The target is a bacterial DUF4258 domain-containing protein.

Target sequence: MRIKFSRHAKRRAKLYRLSLLAIENVLKKENLSLGKHEIVEEMEGQKFPIKIVVSVEEDTVIVITAYPLKRRKKKR

Starting nanobody, numbered sequentially along the chain: EVQLQASGGGLVQAGGSLRLSCAASRSLSSMTNMGWYRQAPGKQRELVASINFFGSTNYPDSVKGRFAISRDNAENTVYLQMNSLKPEDTAVYYCNTVSLRRESFWGQGTQVTVSS

Structure prediction before any mutation:
Amino acid sequence: MRIKFSRHAKRRAKLYRLSLLAIENVLKKENLSLGKHEIVEEMEGQKFPIKIVVSVEEDTVIVITAYPLKRRKKKR
Amino acid sequence: EVQLQASGGGLVQAGGSLRLSCAASRSLSSMTNMGWYRQAPGKQRELVASINFFGSTNYPDSVKGRFAISRDNAENTVYLQMNSLKPEDTAVYYCNTVSLRRESFWGQGTQVTVSS
């Protein structure tokens, strides 16, 4: 089983200063099946929980995106 | 369909060791999770060890430090090394695998009996 990052996921990780290695370590603890998964994890050094979106295809886990889950006030 | 054959159970004195084996009829590389469960008479079946696709393991506190799960993908076999056995470990032990398609497969049990 391989873990690959999409171009979008790499860009998001850079934007939010998320370690790719830390994301990989979170994913390696999961029991992932084929299809799409959303994982929410509190990561060291991060103020907010991080949402990681992956797609599992055959023997590859593709990280689609990752971003912090921030509380937003309701907008008018 | 996946066939799972568990073996290695038996009678052992407290403080002893046993190694359980679970042979799979299909490649373990297609399984997201593999595990060992046990059930004593009158009790619910409980997890005692699991190992996922990436090799990450999980153990309940009752066996942590005494039991070790491992796998051999070339032999399509999952092992449970049980050390420092206690009478409380007496149960029927079952292996389980879960495929990438969320299909769950169970082996037939193997009896482990730990005497004082």

All structures and binding effects here are computed rather than measured, and may be mistaken.

## Mutant 1

The nanobody edits are F54R, L100I and R102K. F54 (CDR2) packs against target M1, I3 and K28. In CDR3, L100 meets target L34 through packing and a backbone hydrogen bond, and R102 hydrogen-bonds to target S33. The mutant shows much poorer predicted binding than the parent sequence, meaning the best design so far. No reliable pose emerges, though a charge at the largely hydrophobic site of F54 is a plausible cost.

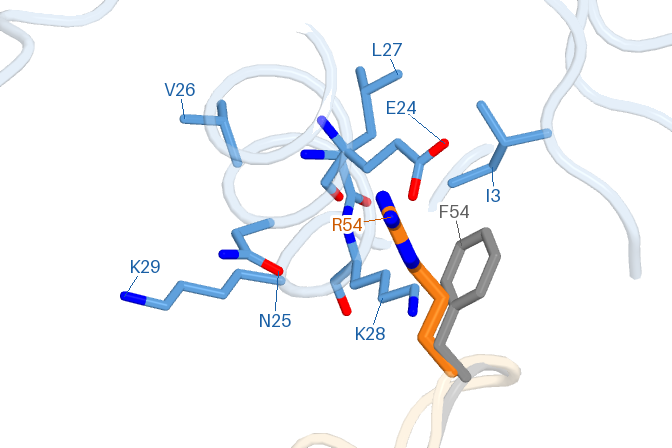
F54R overlaid on the parent pose near target I3 and K28, with the old side chain gray, the new one orange and target residues blue. Dashes in these pictures mark polar contacts in a single prediction; some don't hold up in repeat predictions, and the text doesn't count them.

## Mutant 2

T32P and R101G replace a CDR1 threonine that hydrogen-bonds to the target's L32 backbone and a CDR3 arginine resting against target L34. This pair is predicted to bind far more loosely, and its placement is uncertain. Proline cannot donate a hydrogen bond and glycine has no side chain, so both contacts may suffer.

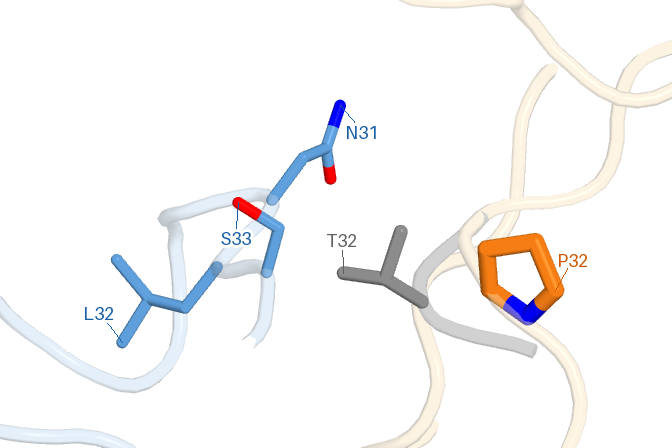
T32P overlaid on the parent pose beside target N31, L32 and S33.

## Mutant 3

N33M changes the CDR1 residue lying against target N31, and F54V shrinks the contact with target M1, I3 and K28. By the model's reckoning, this is a much weaker binder, with no dependable pose. Valine may be too short to span those three residues.

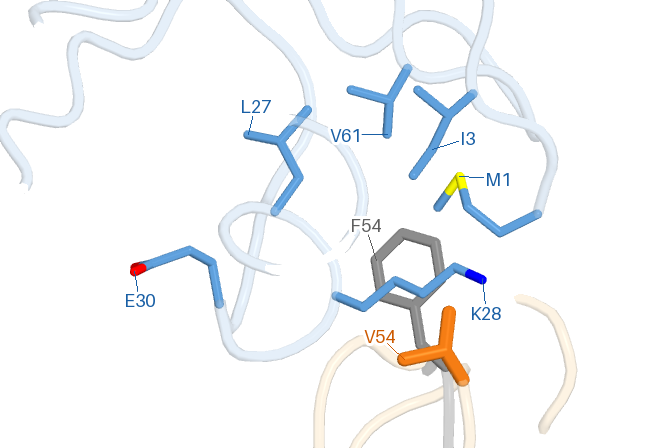
F54V overlaid on the parent pose near target M1, I3 and K28.

## Mutant 4

F53W and F54L alter the CDR2 phenylalanines that both touch target M1, while R102K alters the partner of target S33. Modeled together, they appear to impair binding severely. Without a trustworthy pose, the loss cannot be traced to one edit, although leucine does lack the flat face of F54.

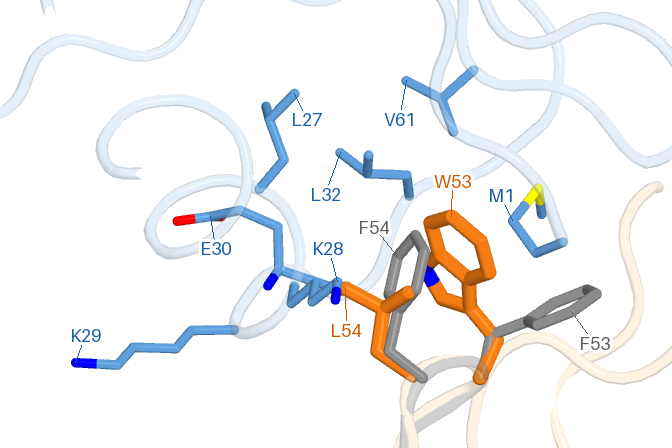
F54L and F53W overlaid on the parent pose near target M1 and K28.

## Mutant 5

N33E, F54Y and R102E change the residues facing target N31, M1/I3/K28 and S33, respectively. The mutant shows far poorer computed binding and finds no convincing position. Tyrosine keeps the ring, so the two new negative charges are possible culprits.

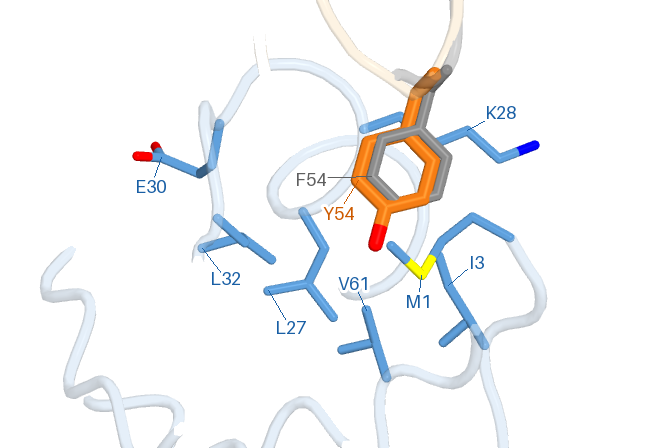
F54Y overlaid on the parent pose near target M1, I3 and K28.

## Mutant 6

F54H puts a smaller, polar ring at the contact with target M1, I3 and K28, and L100F enlarges the residue against target L34. Binding is predicted to be much looser, with the pose unresolved. Histidine may offer too little hydrophobic surface, or phenylalanine may crowd CDR3.

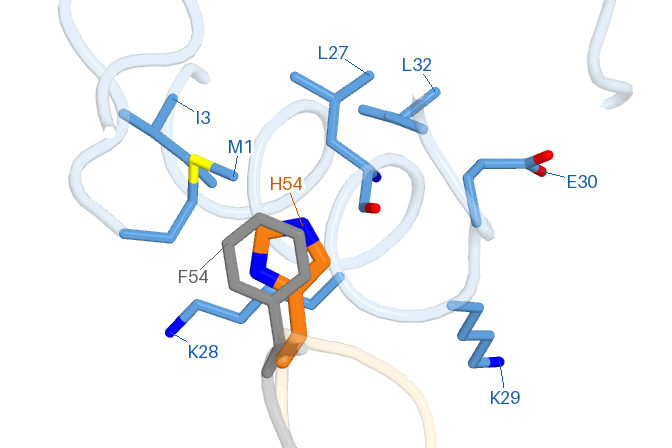
F54H overlaid on the parent pose near target M1, I3 and K28.

## Mutant 7

N52S shortens a CDR2 residue that hydrogen-bonds to the target backbone at K28 and E30. F54I removes the nearby ring on target M1, I3 and K28. The model rates this a far weaker binder and cannot place it reliably. Serine may not reach both backbone partners, and branched isoleucine may fit poorly.

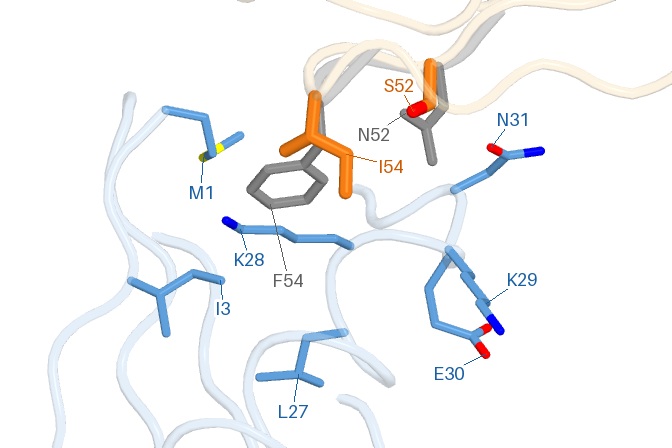
F54I and N52S overlaid on the parent pose near target I3, K28 and E30.

## Mutant 8

N33G removes the side chain against target N31, and L100F replaces the leucine on target L34. In the model, they appear to impair binding greatly, leaving the pose in doubt. Both L100F mutants fare badly, which suggests limited room there, though each carries another edit.

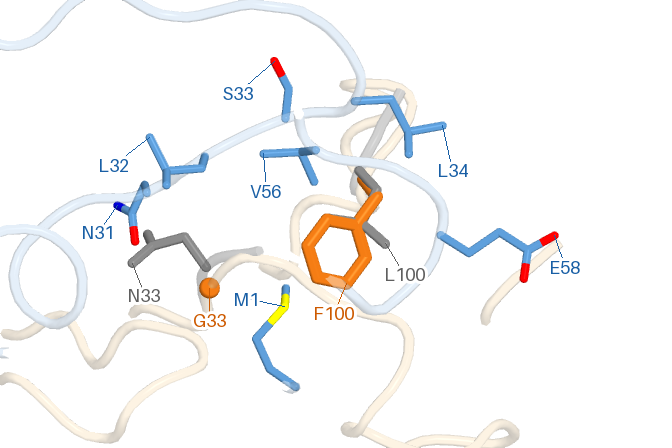
L100F and N33G near target N31, L34 and E58.

## Mutant 9

N33S and L100E revisit the contacts with target N31 and L34. The mutant shows much poorer predicted binding and no credible pose. Glutamate is probably ill suited to a site beside the target's hydrophobic L34 and acidic E58.

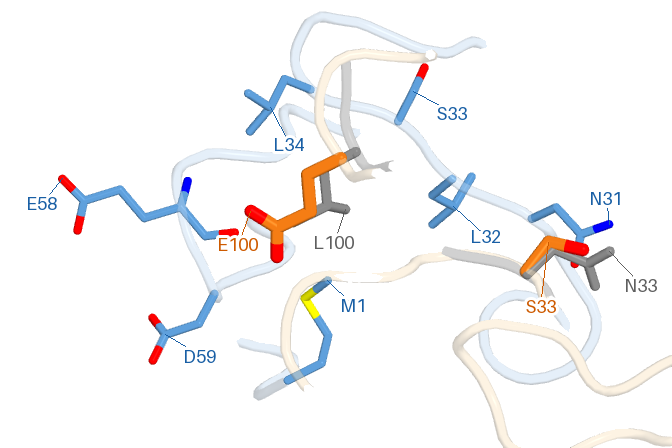
L100E and N33S overlaid on the parent pose near target N31, L34 and E58.

## Mutant 10

F54W enlarges the ring on target M1, I3 and K28, and R101L replaces the arginine along target L34. This combination is expected to bind far more loosely. The pose is unreliable, but both new residues are hydrophobic, so hydrophobicity alone seems insufficient.

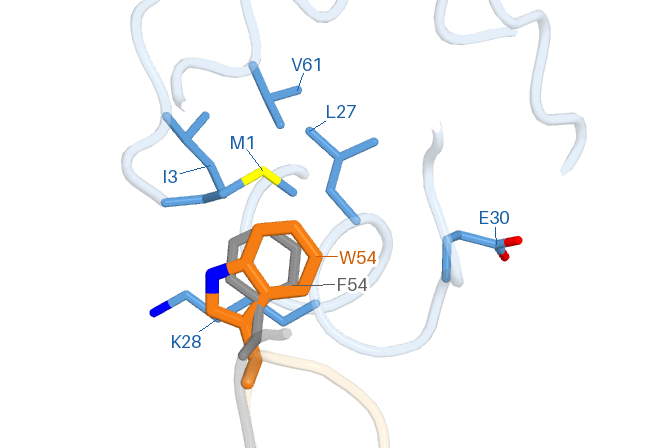
F54W near target M1, I3 and K28.

## Mutant 11

In CDR2, F53L replaces a ring touching target M1, and S56Y replaces a serine hydrogen-bonded to the target's K28 backbone. By the model's reckoning, this is a stronger binder, and it becomes the parent sequence. L53 only grazes target M1, while Y56 trades the hydrogen bond for packing against target K29. An aromatic face on lysine's long hydrocarbon stem could explain the gain, though neither edit is tested alone.

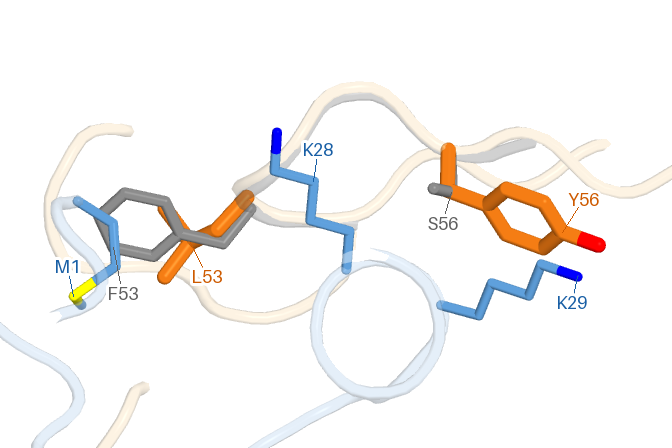
S56Y and F53L beside target M1, K28 and K29.

## Mutant 12

N33H and R102G change two residues that each pack and hydrogen-bond in the current parent sequence, with target N31 and S33, respectively. The modeled pair appears to impair binding and is dropped. H33 keeps the hydrogen bond but not the packing, and G102 makes no lasting contact. Losing target S33 is the likelier cost.

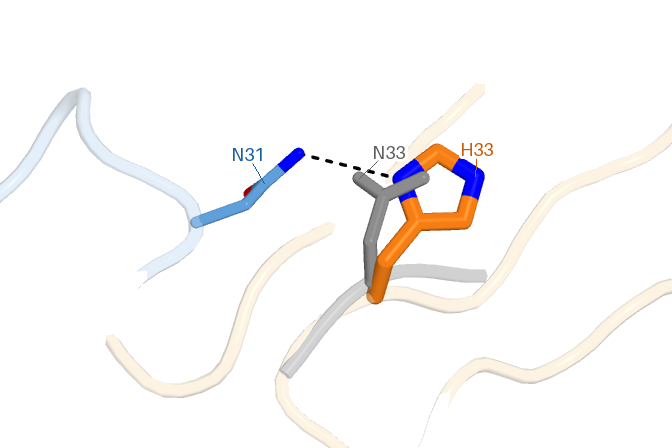
N33H beside target N31.

## Mutant 13

The edits are T32N, N33H and L53I. The old residues respectively hydrogen-bond to the target's L32 backbone, bond and pack with target N31, and brush target M1. The mutant shows better predicted binding and becomes the parent sequence.

N32 keeps the backbone bond and adds packing on target N31, which H33 now touches only lightly. I53 sits against target M1, and the binder's L100 gains contact with target E58. The added packing may account for the improvement. N33H appears in both a gain and a loss, so its own effect is unclear.

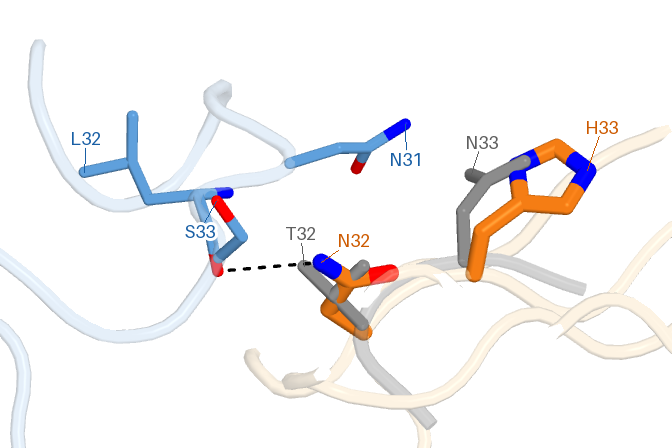
T32N and N33H beside target N31, L32 and S33.

## Mutant 14

F54E puts an acid where the ring meets target M1, I3 and K28, and R102N shortens the partner of target S33. The mutant is predicted to bind much more loosely, with no settled pose. Any attraction to target K28 probably fails to repay the lost hydrophobic packing.

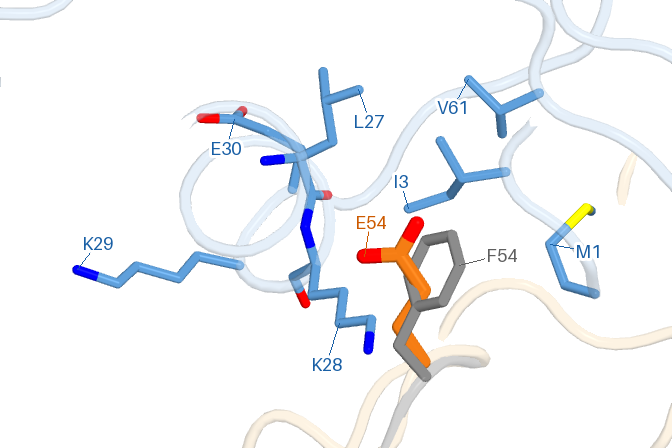
F54E overlaid on the parent pose near target M1, I3 and K28.

## Mutant 15

N32F replaces the asparagine contacting target N31 and the L32 backbone, and F54Y adds a hydroxyl to the ring on target M1, I3 and K28. The model makes this a weaker binder, so the parent sequence stays.

Y54 keeps all three contacts, while F32 packs against target M1 and N31 but loses the backbone bond. The binder's N52, Y56 and R101 gain contacts with target N31, K28 and E58, respectively. However, N52 loses its bond to the target's E30 backbone, and L100 loses both target M1 and its backbone bond with target L34. The new contacts seem not to repay the lost hydrogen bonds.

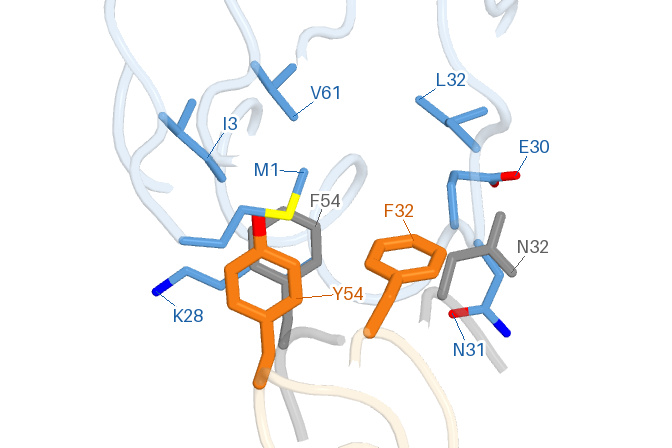
F54Y and N32F near target M1, I3, K28, N31 and L32.

## Mutant 16

N52F, I53Y and R102P replace the residues contacting the target's K28/E30 backbone, M1 and S33, respectively. As modeled, they appear to impair binding heavily, and no firm pose results. Neither phenylalanine nor proline can supply the side-chain hydrogen bonds of the residue it replaces, which may explain the loss.

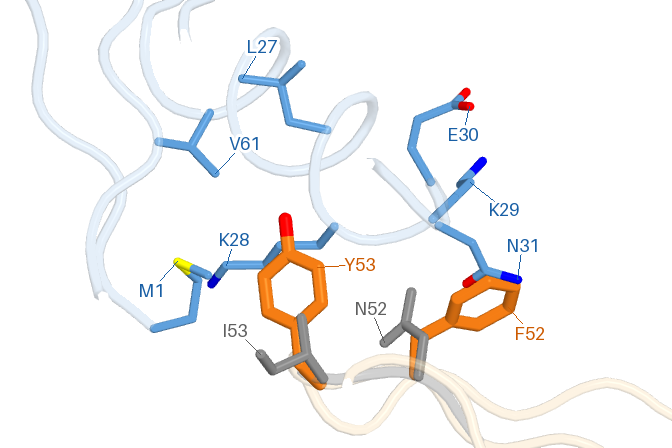
N52F and I53Y overlaid on the parent pose near target M1, K28 and E30.

## Mutant 17

M34E (CDR1) and S104E (CDR3) change binder residues with no persistent target contact. The mutant shows better predicted binding and becomes the parent sequence. Neither glutamate contacts the target steadily, although the binder's H33 now packs against target N31. The contacts leave the gain largely unexplained, so an effect on loop shape or overall charge is only a guess.

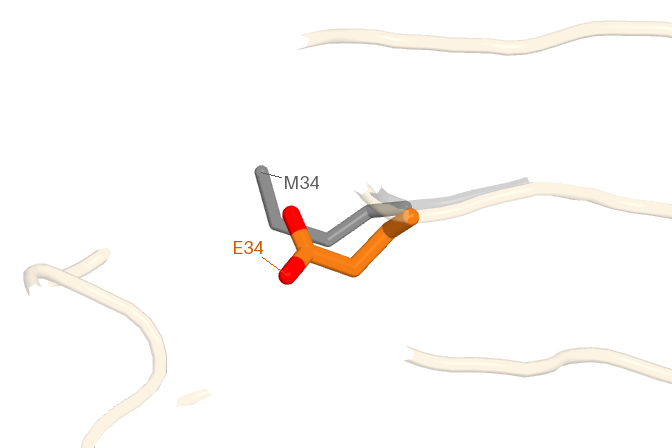
M34E, with no target residue close enough to draw.

## Mutant 18

N32G removes the side chain at target N31 and L32. R101K replaces an arginine that, in this parent sequence, lies against target L34 and forms a salt bridge with target E58. The pair is predicted to bind far more loosely and is dropped. G32 holds no steady contact, and the binder's H33 loses its hydrogen bond to target N31. K101 keeps target L34 but loses the salt bridge, perhaps through its shorter reach. Both loops probably contribute to the loss.

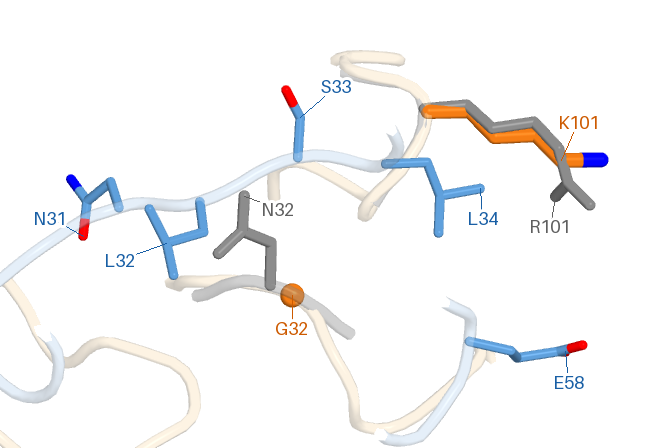
R101K and N32G near target N31, L32, L34 and E58.

## What the target wants

The best design is mutant 17, which carries T32N, N33H, M34E, F53I, S56Y and S104E. It has a confidently modeled interface and is predicted to bind far better than the starting nanobody.

Final sequence: EVQLQASGGGLVQAGGSLRLSCAASRSLSSMNHEGWYRQAPGKQRELVASINIFGYTNYPDSVKGRFAISRDNAENTVYLQMNSLKPEDTAVYYCNTVSLRREEFWGQGTQVTVSS

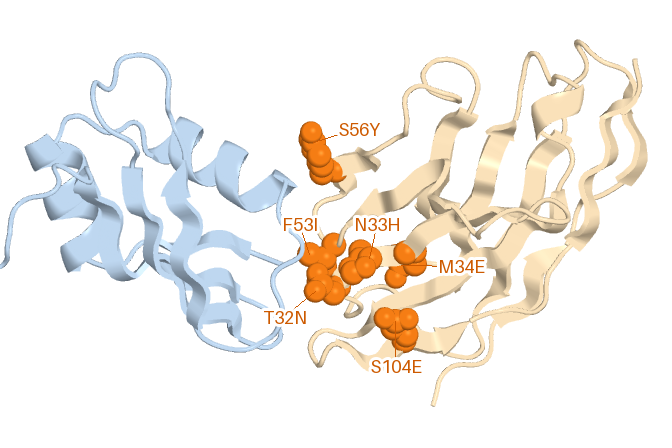
The final complex, with the target pale blue, the binder pale orange and side chains that differ from the start as orange spheres.

In CDR2, the predictions favor F54 against target M1, I3 and K28, and the small polar N52 bonded to the target backbone at K28 and E30. Every mutant altering either position does worse, although always with other edits. Beside them, the favored residues are aliphatic I53 on target M1 and aromatic Y56 on target K29.

In CDR1, they favor hydrogen-bonding side chains, with N32 at the target's L32 backbone and H33 at target N31. In CDR3, they favor hydrophobic L100 against target M1, L34 and E58, with its backbone bond to L34 intact. Long arginines complete the loop, R101 pairing with target E58 and R102 with target S33.

The predictions argue against charges at binder positions 54 and 100, bulky rings at 32, 52 and 100, and glycine or proline in place of the residues at 32 and 102. Added glutamates appear in an improved design only at 34 and 104, away from direct contact.